The target is a DUF2200 domain-containing protein from the Terrabacteria group: MANPKLLQMSFSRIYDAYVQKLARKGQSEQDLRTTITWLTGYSSTALQQQLDNQVSLTTFFTAMPQLNQNADKITGVICGVRVESITDPLMQRIRYLDKLVDELARGKDMAKILRA

The starting binder is a 123-residue nanobody: EVQLVESGGGLVKPGGSLRLSCAASGFSFVLVTDAWFRQAPGKEREFVSAILFTGETNYADSVKGRFTISRDNAKNSLYLQMNSLRAEDTAVYYCARGSAYTDPYSVAGYDYWGQGTLVTVSS

Backbone model:
């Protein structure tokens, strides 16, 4: 079940945690940004504005310009849950990102992370 | 696959201290919430403490000021320092791991559980 207090947390705090985890795995912040912009349709500038404005996790994923048309090709397990089986659209979008970031942290090729 | 293994339980007198450890293994996700729950005989598993992916901590009211949760990311280990122990703290203590997005207070929010370690507080 989604944590109501976590859904009100700013996306920037989650973003910073992703940057730190990826840095420990030798993965770049630029690849993180590319992954986020691919998934959500935000431009690089719009993404930065969302981070600077500290928009909530809920706002970030509901106000995003466009879920990538190939997002349904994101499958697999993240923390015990199959991503493709999630029925709540907000939670699925959040876990799509978490799945892609896990793949990036594991060193998966960007060409495979960004589903074609 | 994530595996969680608790250790450090035992018998301790009231007012004493124990430190529980939970060793985690596996590489299934980037952001996690870790927690301790406990279950006394004949009762349901109840929340004790959680540490969020941010490092923020939460405690049940009954343990605030006496218990401290901590995590060592380098060792992939979770700890519970229990001070000023009371008879009502007697229980099997479980570590649990879920995603960053889980409700930290709810048993249903956690996907991985250890097998538990017994803590007995008795004269």
């Amino acid at each position: 079940m989604a944590n109501p207090k976590l859904l009100q947390m700013s996306f920037s705090r989650i973003y910073d945690a992703y940057v730190q985890k990826l840095a420990r795995k030798g993965q770049s912040e630029q690849d993180l940004r590319t992954t986020i912009t691919w998934l959500t349709g935000y431009s690089s500038t719009a993404l930065q504005q969302q981070l600077d404005n500290q928009v909530s996790l809920t706002t970030f994923f509901t106000a995003m310009p466009q879920l990538n048309q190939n997002a349904d090709k994101i499958t697999g397990v993240i923390c015990g849950v199959r991503v493709e089986s999630i029925t709540d659209p907000l939670m699925q979008r959040i876990r799509y990102l978490d799945k892609l970031v896990d793949e990036l942290a594991r060193g998966k090729d960007m060409a495979k992370i960004l589903r074609a | 696959e994530v595996q969680l293994v608790e250790s450090g339980g035992g018998l301790v007198k009231p007012g004493g201290s124990l430190r529980l450890s939970c060793a985690a293994s596996g590489f299934s996700f980037v952001l996690v919430t870790d927690a301790w729950f406990r279950q006394a005989p004949g009762k349901e598993r109840e929340f004790v403490s959680a540490i969020l992916f941010t490092g923020e901590t939460n405690y049940a009211d009954s343990v605030k000021g006496r218990f401290t949760i901590s995590r060592d990311n380098a060792k992939n280990s979770l700890y519970l320092q229990m001070n000023s122990l009371r008879a009502e703290d007697t229980a099997v203590y479980y570590c649990a791991r879920g995603s960053a997005y889980t409700d930290p207070y709810s048993v249903a929010g956690y996907d991985y559980w250890g097998q538990g370690t017994l803590v007995t507080v008795s004269s």

The site spans target helices carrying I14, Y18, K21, I94, R95 and D98, the N-terminal segment, and a loop at I78, C79 and G80. Numbering runs sequentially along each chain, without an antibody scheme. All structures and binding effects here come from model predictions, and experiments might show something different.

## D103L

What does D to L at position 103, in CDR3, do? Predicted binding is much weaker than for the start. The aspartate has a backbone hydrogen bond with target M1, while the variant cannot be placed reliably. Leucine could make the same bond, so that contact does not explain the loss.

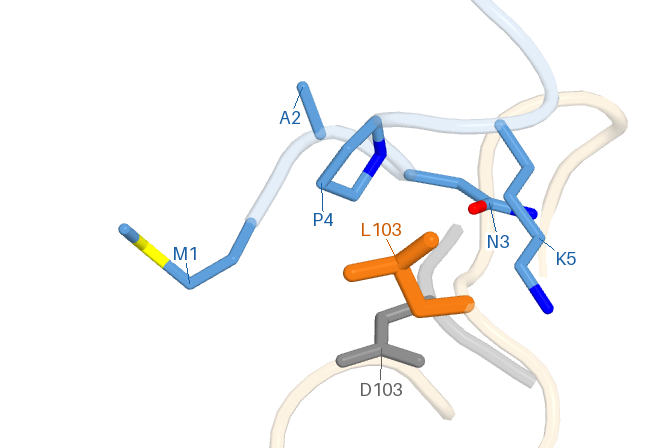
D103L is overlaid on the earlier pose near target M1 to K5, with the old side chain gray, the new one orange and target residues blue. In every panel, a dashed line is a polar contact in that particular model; only those that persist from model to model count as bonds in the text.

## S99Q

How does S to Q at position 99 fare? It greatly weakens predicted binding. This CDR3 serine lies against target C79 and hydrogen-bonds to R95. The variant has no dependable pose, perhaps because glutamine is too long for the space.

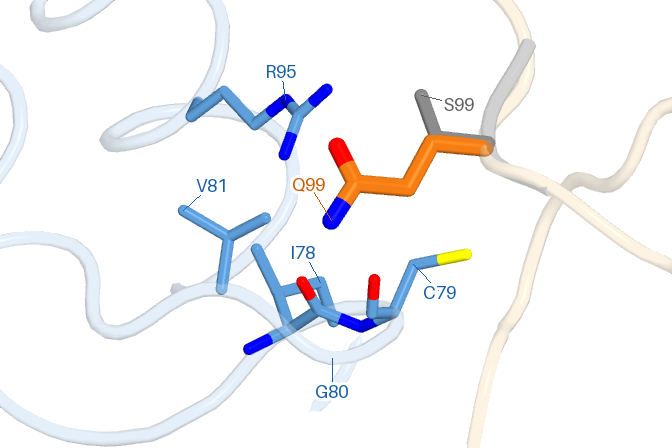
S99Q is overlaid on the earlier pose near target C79 and R95.

## D111I

What about D to I at position 111, also in CDR3? Predicted binding is about the same, and the swap is not kept. Aspartate touches target C79 and G80. Isoleucine reaches only C79, and binder Y112 stops resting on G80, so the hydrophobic side chain finds no new partner.

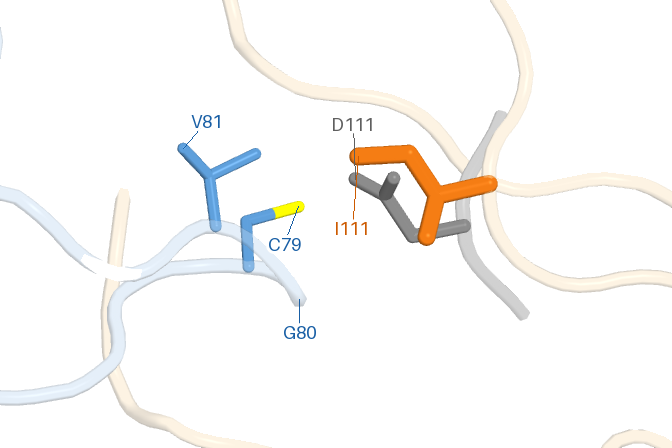
D111I is shown with target C79, G80 and V81.

## Y101H

What follows from Y to H at position 101? Predicted binding becomes far weaker. This CDR3 tyrosine sits among target L57, M91, I94 and D98, its backbone bonded to that of N3. Histidine yields no trustworthy pose, and its smaller, polar ring probably suits this largely hydrophobic pocket poorly.

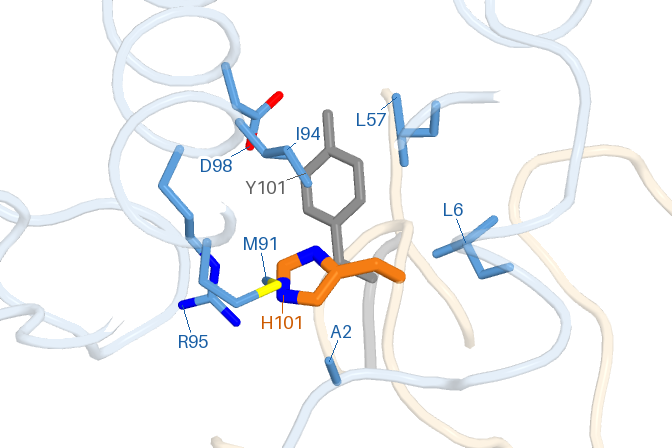
Y101H is overlaid on the earlier pose among target L57, M91, I94 and D98.

## F27H

Does F to H at position 27, in CDR1, matter? Predicted binding is essentially unchanged. Phenylalanine grazes target R106, whereas histidine lies against it and adds a hydrogen bond. That brings no net benefit, and the start remains the best design so far.

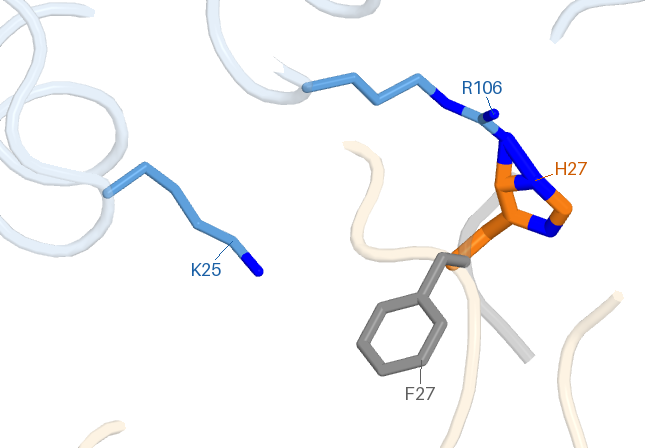
F27H is shown with target K25 and R106.

## F29E

What happens with F to E at position 29? Predicted binding is stronger, and this variant becomes the best design so far. The CDR1 phenylalanine rests on target I78 and C79. Glutamate instead forms salt bridges with target K21 and K25, touches D102, A105 and R106, and makes a backbone hydrogen bond to D102.

An acid plausibly suits these basic neighbors, though other contacts shift too. Binder V30 gains target D98, binder Y101 gains target R95, and binder D103 loses its bond to target M1.

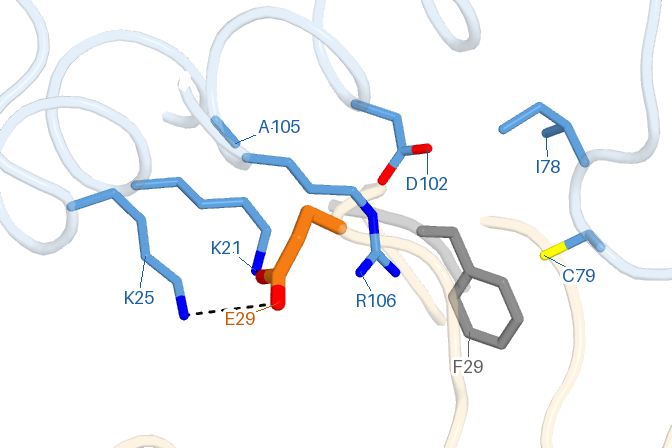
F29E is shown with target K21, K25, I78, C79 and D102.

## Y101F

With E29 in place, what does Y to F at position 101 do? It weakens predicted binding. Phenylalanine keeps target L57, I94 and the backbone bond with N3, but loses I14, R95 and a hydrogen bond to D98. The tyrosine hydroxyl therefore seems useful, although other changes include the loss of binder E29's salt bridge to target K21.

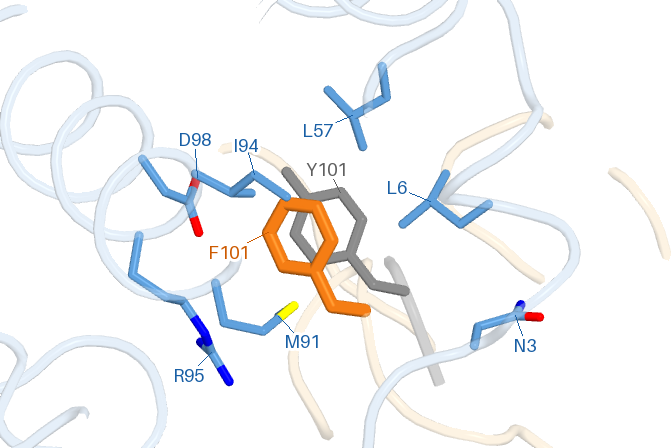
Y101F is shown with target N3, L57, I94, R95 and D98.

## S28V

And S to V at position 28, in CDR1? Predicted binding is much weaker. Serine only brushes target I78, C79, D102 and R106, yet the valine variant has no reliable placement. Such light contacts explain little, though a branched side chain may disturb the loop.

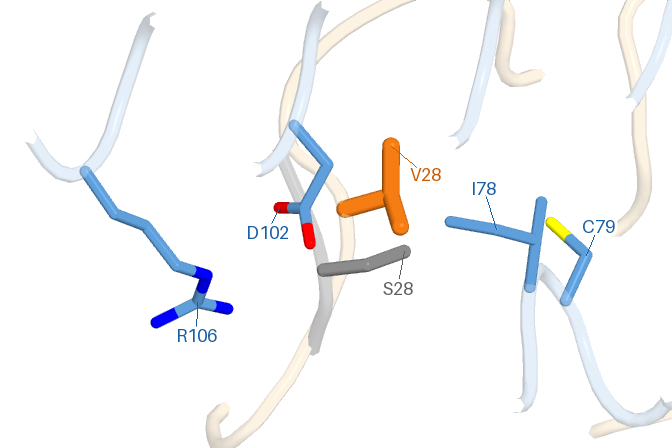
S28V is overlaid on the earlier pose near target I78, C79, D102 and R106.

## F27Y

How does F to Y at position 27 compare? The result is weaker predicted binding. In the best design so far, F27 has a backbone hydrogen bond to target R106, which tyrosine merely skims. Binder E29 also loses packing against target K25, and binder L31 against target I14. Despite gains elsewhere, the added hydroxyl may unsettle CDR1.

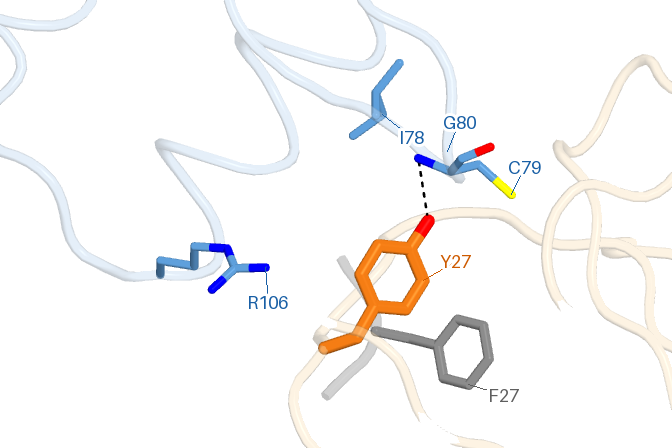
F27Y is shown with target I78, C79, G80 and R106.

## Y112L

What is the effect of Y to L at position 112, in CDR3? Predicted binding weakens. Tyrosine covers target C79 and G80 and hydrogen-bonds to the G80 backbone. Leucine keeps only C79, presumably because it lacks both the reach and the hydroxyl.

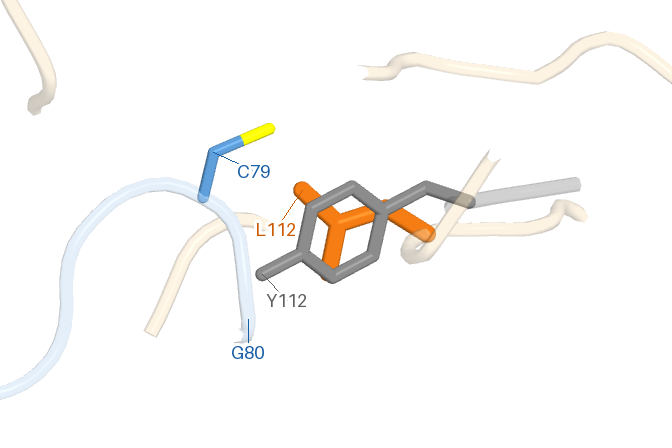
Y112L is shown with target C79 and G80.

## F27T

What comes of F to T at position 27? Predicted binding is far weaker. Both residues make the backbone hydrogen bond to target R106, so the contacts offer no explanation. A ring here may help support the shape of CDR1.

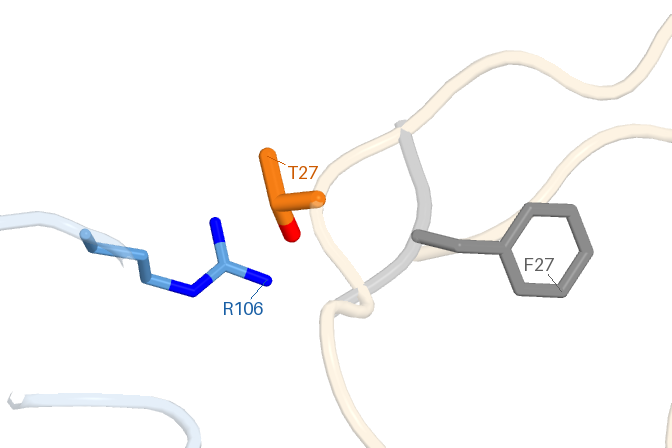
F27T is shown near target R106, with the old binder overlaid on the new pose.

## S99D

How does S to D at position 99 turn out? It leaves predicted binding much weaker. Serine now lightly touches target C79 and R95. Aspartate might seem a partner for that arginine, but no convincing pose emerges. As with glutamine, space may be the limit.

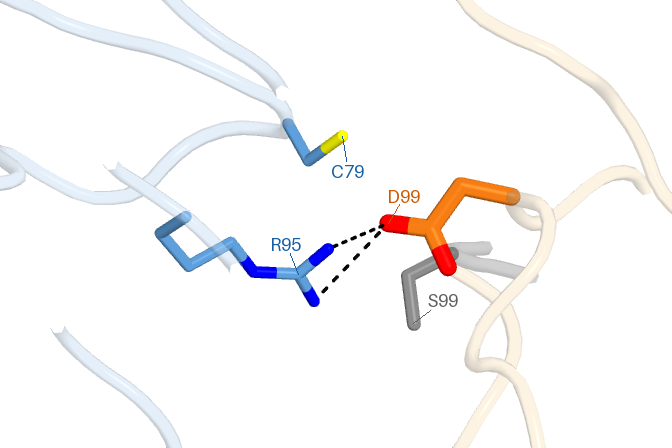
S99D is shown with target C79 and R95.

## F53L

What does F to L at position 53, in CDR2, change? Predicted binding weakens sharply. Phenylalanine lies across target M9, I14 and A17, while the variant's placement is uncertain. Leucine is also hydrophobic, which suggests that this patch needs the breadth of a ring.

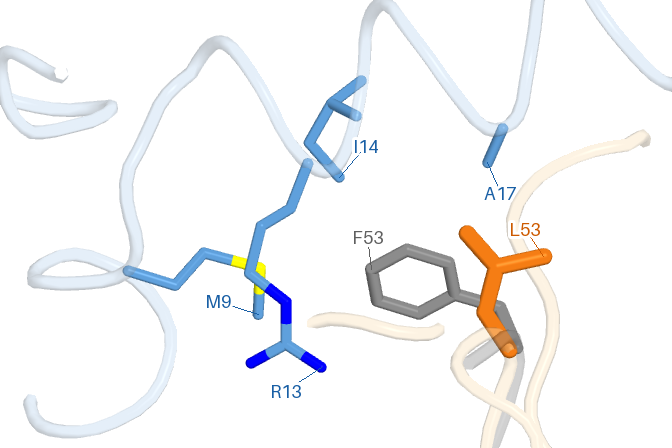
F53L is overlaid on the earlier pose near target M9, R13, I14 and A17.

## Y112S

What about Y to S at position 112? Predicted binding is much weaker. Tyrosine's hold on target C79 and G80 disappears, and serine makes no lasting contact. Alongside leucine's milder loss, this suggests that coverage of the target loop matters.

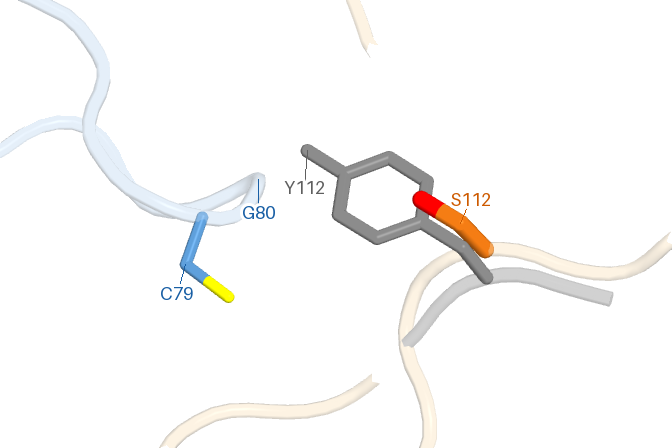
Y112S is shown with target C79 and G80.

## D111A

Where does D to A at position 111 lead? Predicted binding strengthens, and A111 joins E29 in the best design so far. Aspartate grazes target C79, and alanine grazes both C79 and G80.

The larger changes are in CDR1. Binder S28 gains a hydrogen bond to target D102 and contact with R106, while binder F27's backbone bond moves from target R106 to K25. Binder E29 loses its salt bridge to target K21 and its packing against K25. Since isoleucine also removes the charge without helping, albeit in the starting design, alanine's small size may be what counts.

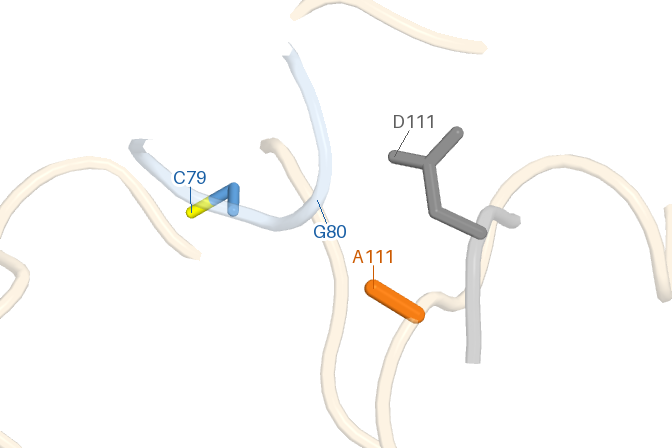
D111A is shown with target C79 and G80.

## T102G

How does T to G at position 102, in CDR3, fare? Predicted binding is stronger, and the swap is carried forward. Threonine brushes target M1 and N3, and glycine touches A2 and N3 just as lightly. These contacts do not account for the gain, but glycine's flexibility may ease the loop's fit.

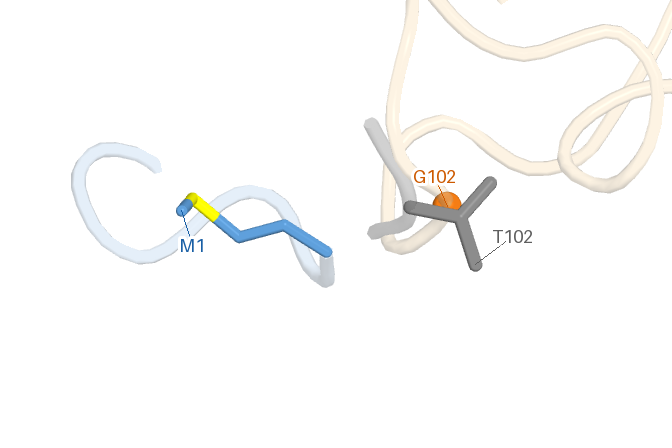
T102G is shown with target M1.

## A100L

What happens with A to L at position 100? Predicted binding is weaker. Leucine reaches target L6 but gives up alanine's backbone hydrogen bond to N3. Binder Y101 also loses its bond with target N3, and binder F53 its contact with target L6. The extra bulk probably displaces the target's N-terminal segment.

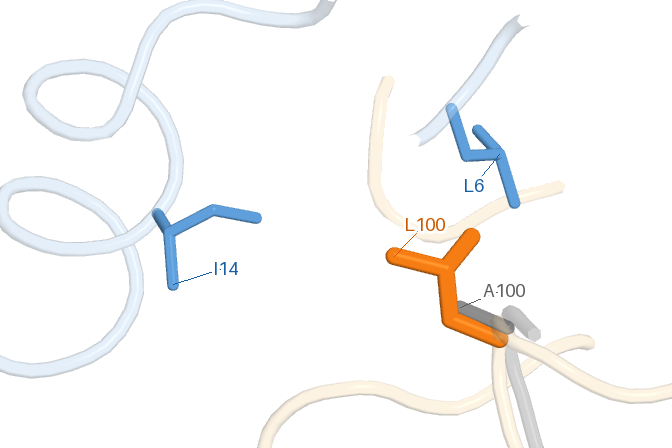
A100L is shown with target L6 and I14.

## S99Y

And S to Y at position 99? It makes predicted binding far weaker. Serine touches target C79, and tyrosine adds R95 and D98. However, binder F27, V30 and F53 lose contacts with target K25, A17 and L6, respectively. The ring seems to fit only at the expense of the other loops.

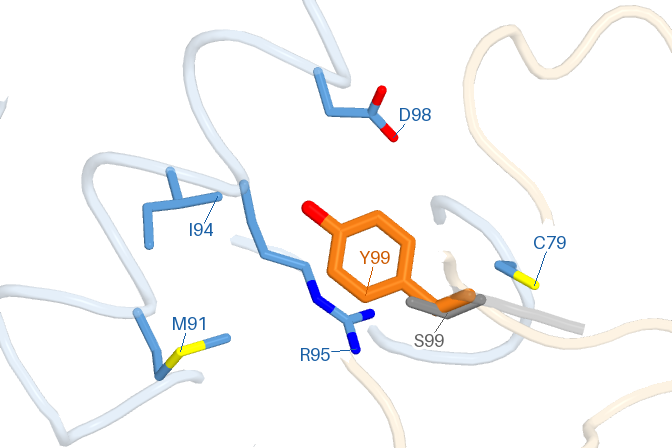
S99Y is shown with target C79, R95 and D98.

## V30W

What does V to W at position 30, in CDR1, do? Predicted binding is much weaker. Valine nestles against target A17, Y18 and K21, whereas tryptophan loses Y18. Binder S28 gains a backbone bond to target K21, but binder F27 and A100 lose theirs to target K25 and N3. Tryptophan is probably too large here.

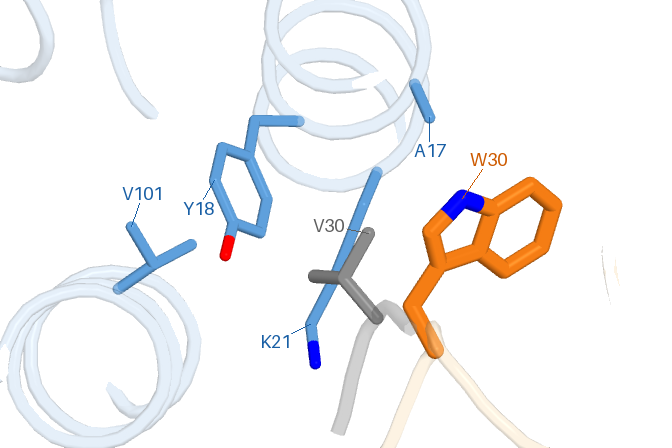
V30W is shown with target A17, Y18, K21 and V101.

## The best design overall

The top-ranked variant combines F to E at position 29, T to G at position 102 and D to A at position 111. Its predicted binding is much stronger than the start's, and its interface is modelled with confidence.

Its sequence is: EVQLVESGGGLVKPGGSLRLSCAASGFSEVLVTDAWFRQAPGKEREFVSAILFTGETNYADSVKGRFTISRDNAKNSLYLQMNSLRAEDTAVYYCARGSAYGDPYSVAGYAYWGQGTLVTVSS

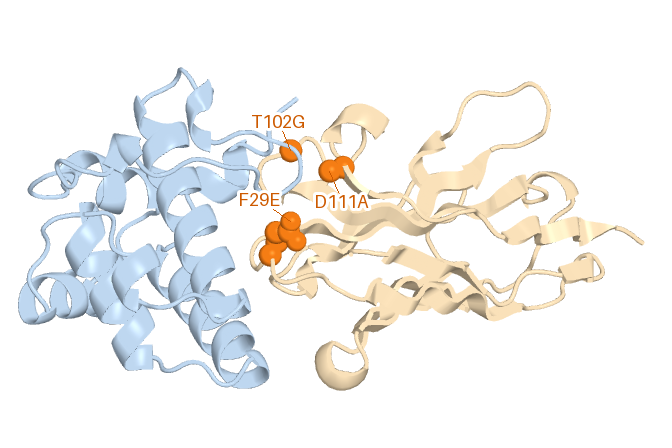
The whole complex shows the target in pale blue and the binder in pale orange, with side chains that differ from the start as orange spheres.

## What this target wants

The predictions favor three aromatic anchors on the binder: F53 on the target patch around I14 and A17, Y101 in the target pocket of L57, M91 and I94, and Y112 against target C79. Every smaller replacement tried at these positions weakens predicted binding.

In CDR1 they favor serine at 28, a compact valine at 30 and phenylalanine at 27, where histidine is tolerated in the starting design. Glutamate is preferred to phenylalanine at 29, though its salt bridges do not persist. In the final model it lies against target I78 and C79, close to the like charge of D102.

In CDR3 they favor small residues around the tyrosines, namely S99, A100, G102 and A111, with aspartate retained at 103. The swaps to avoid are those that trim the aromatic anchors or add bulk at binder positions 30, 99 and 100, where a larger side chain can cost backbone hydrogen bonds elsewhere in the interface.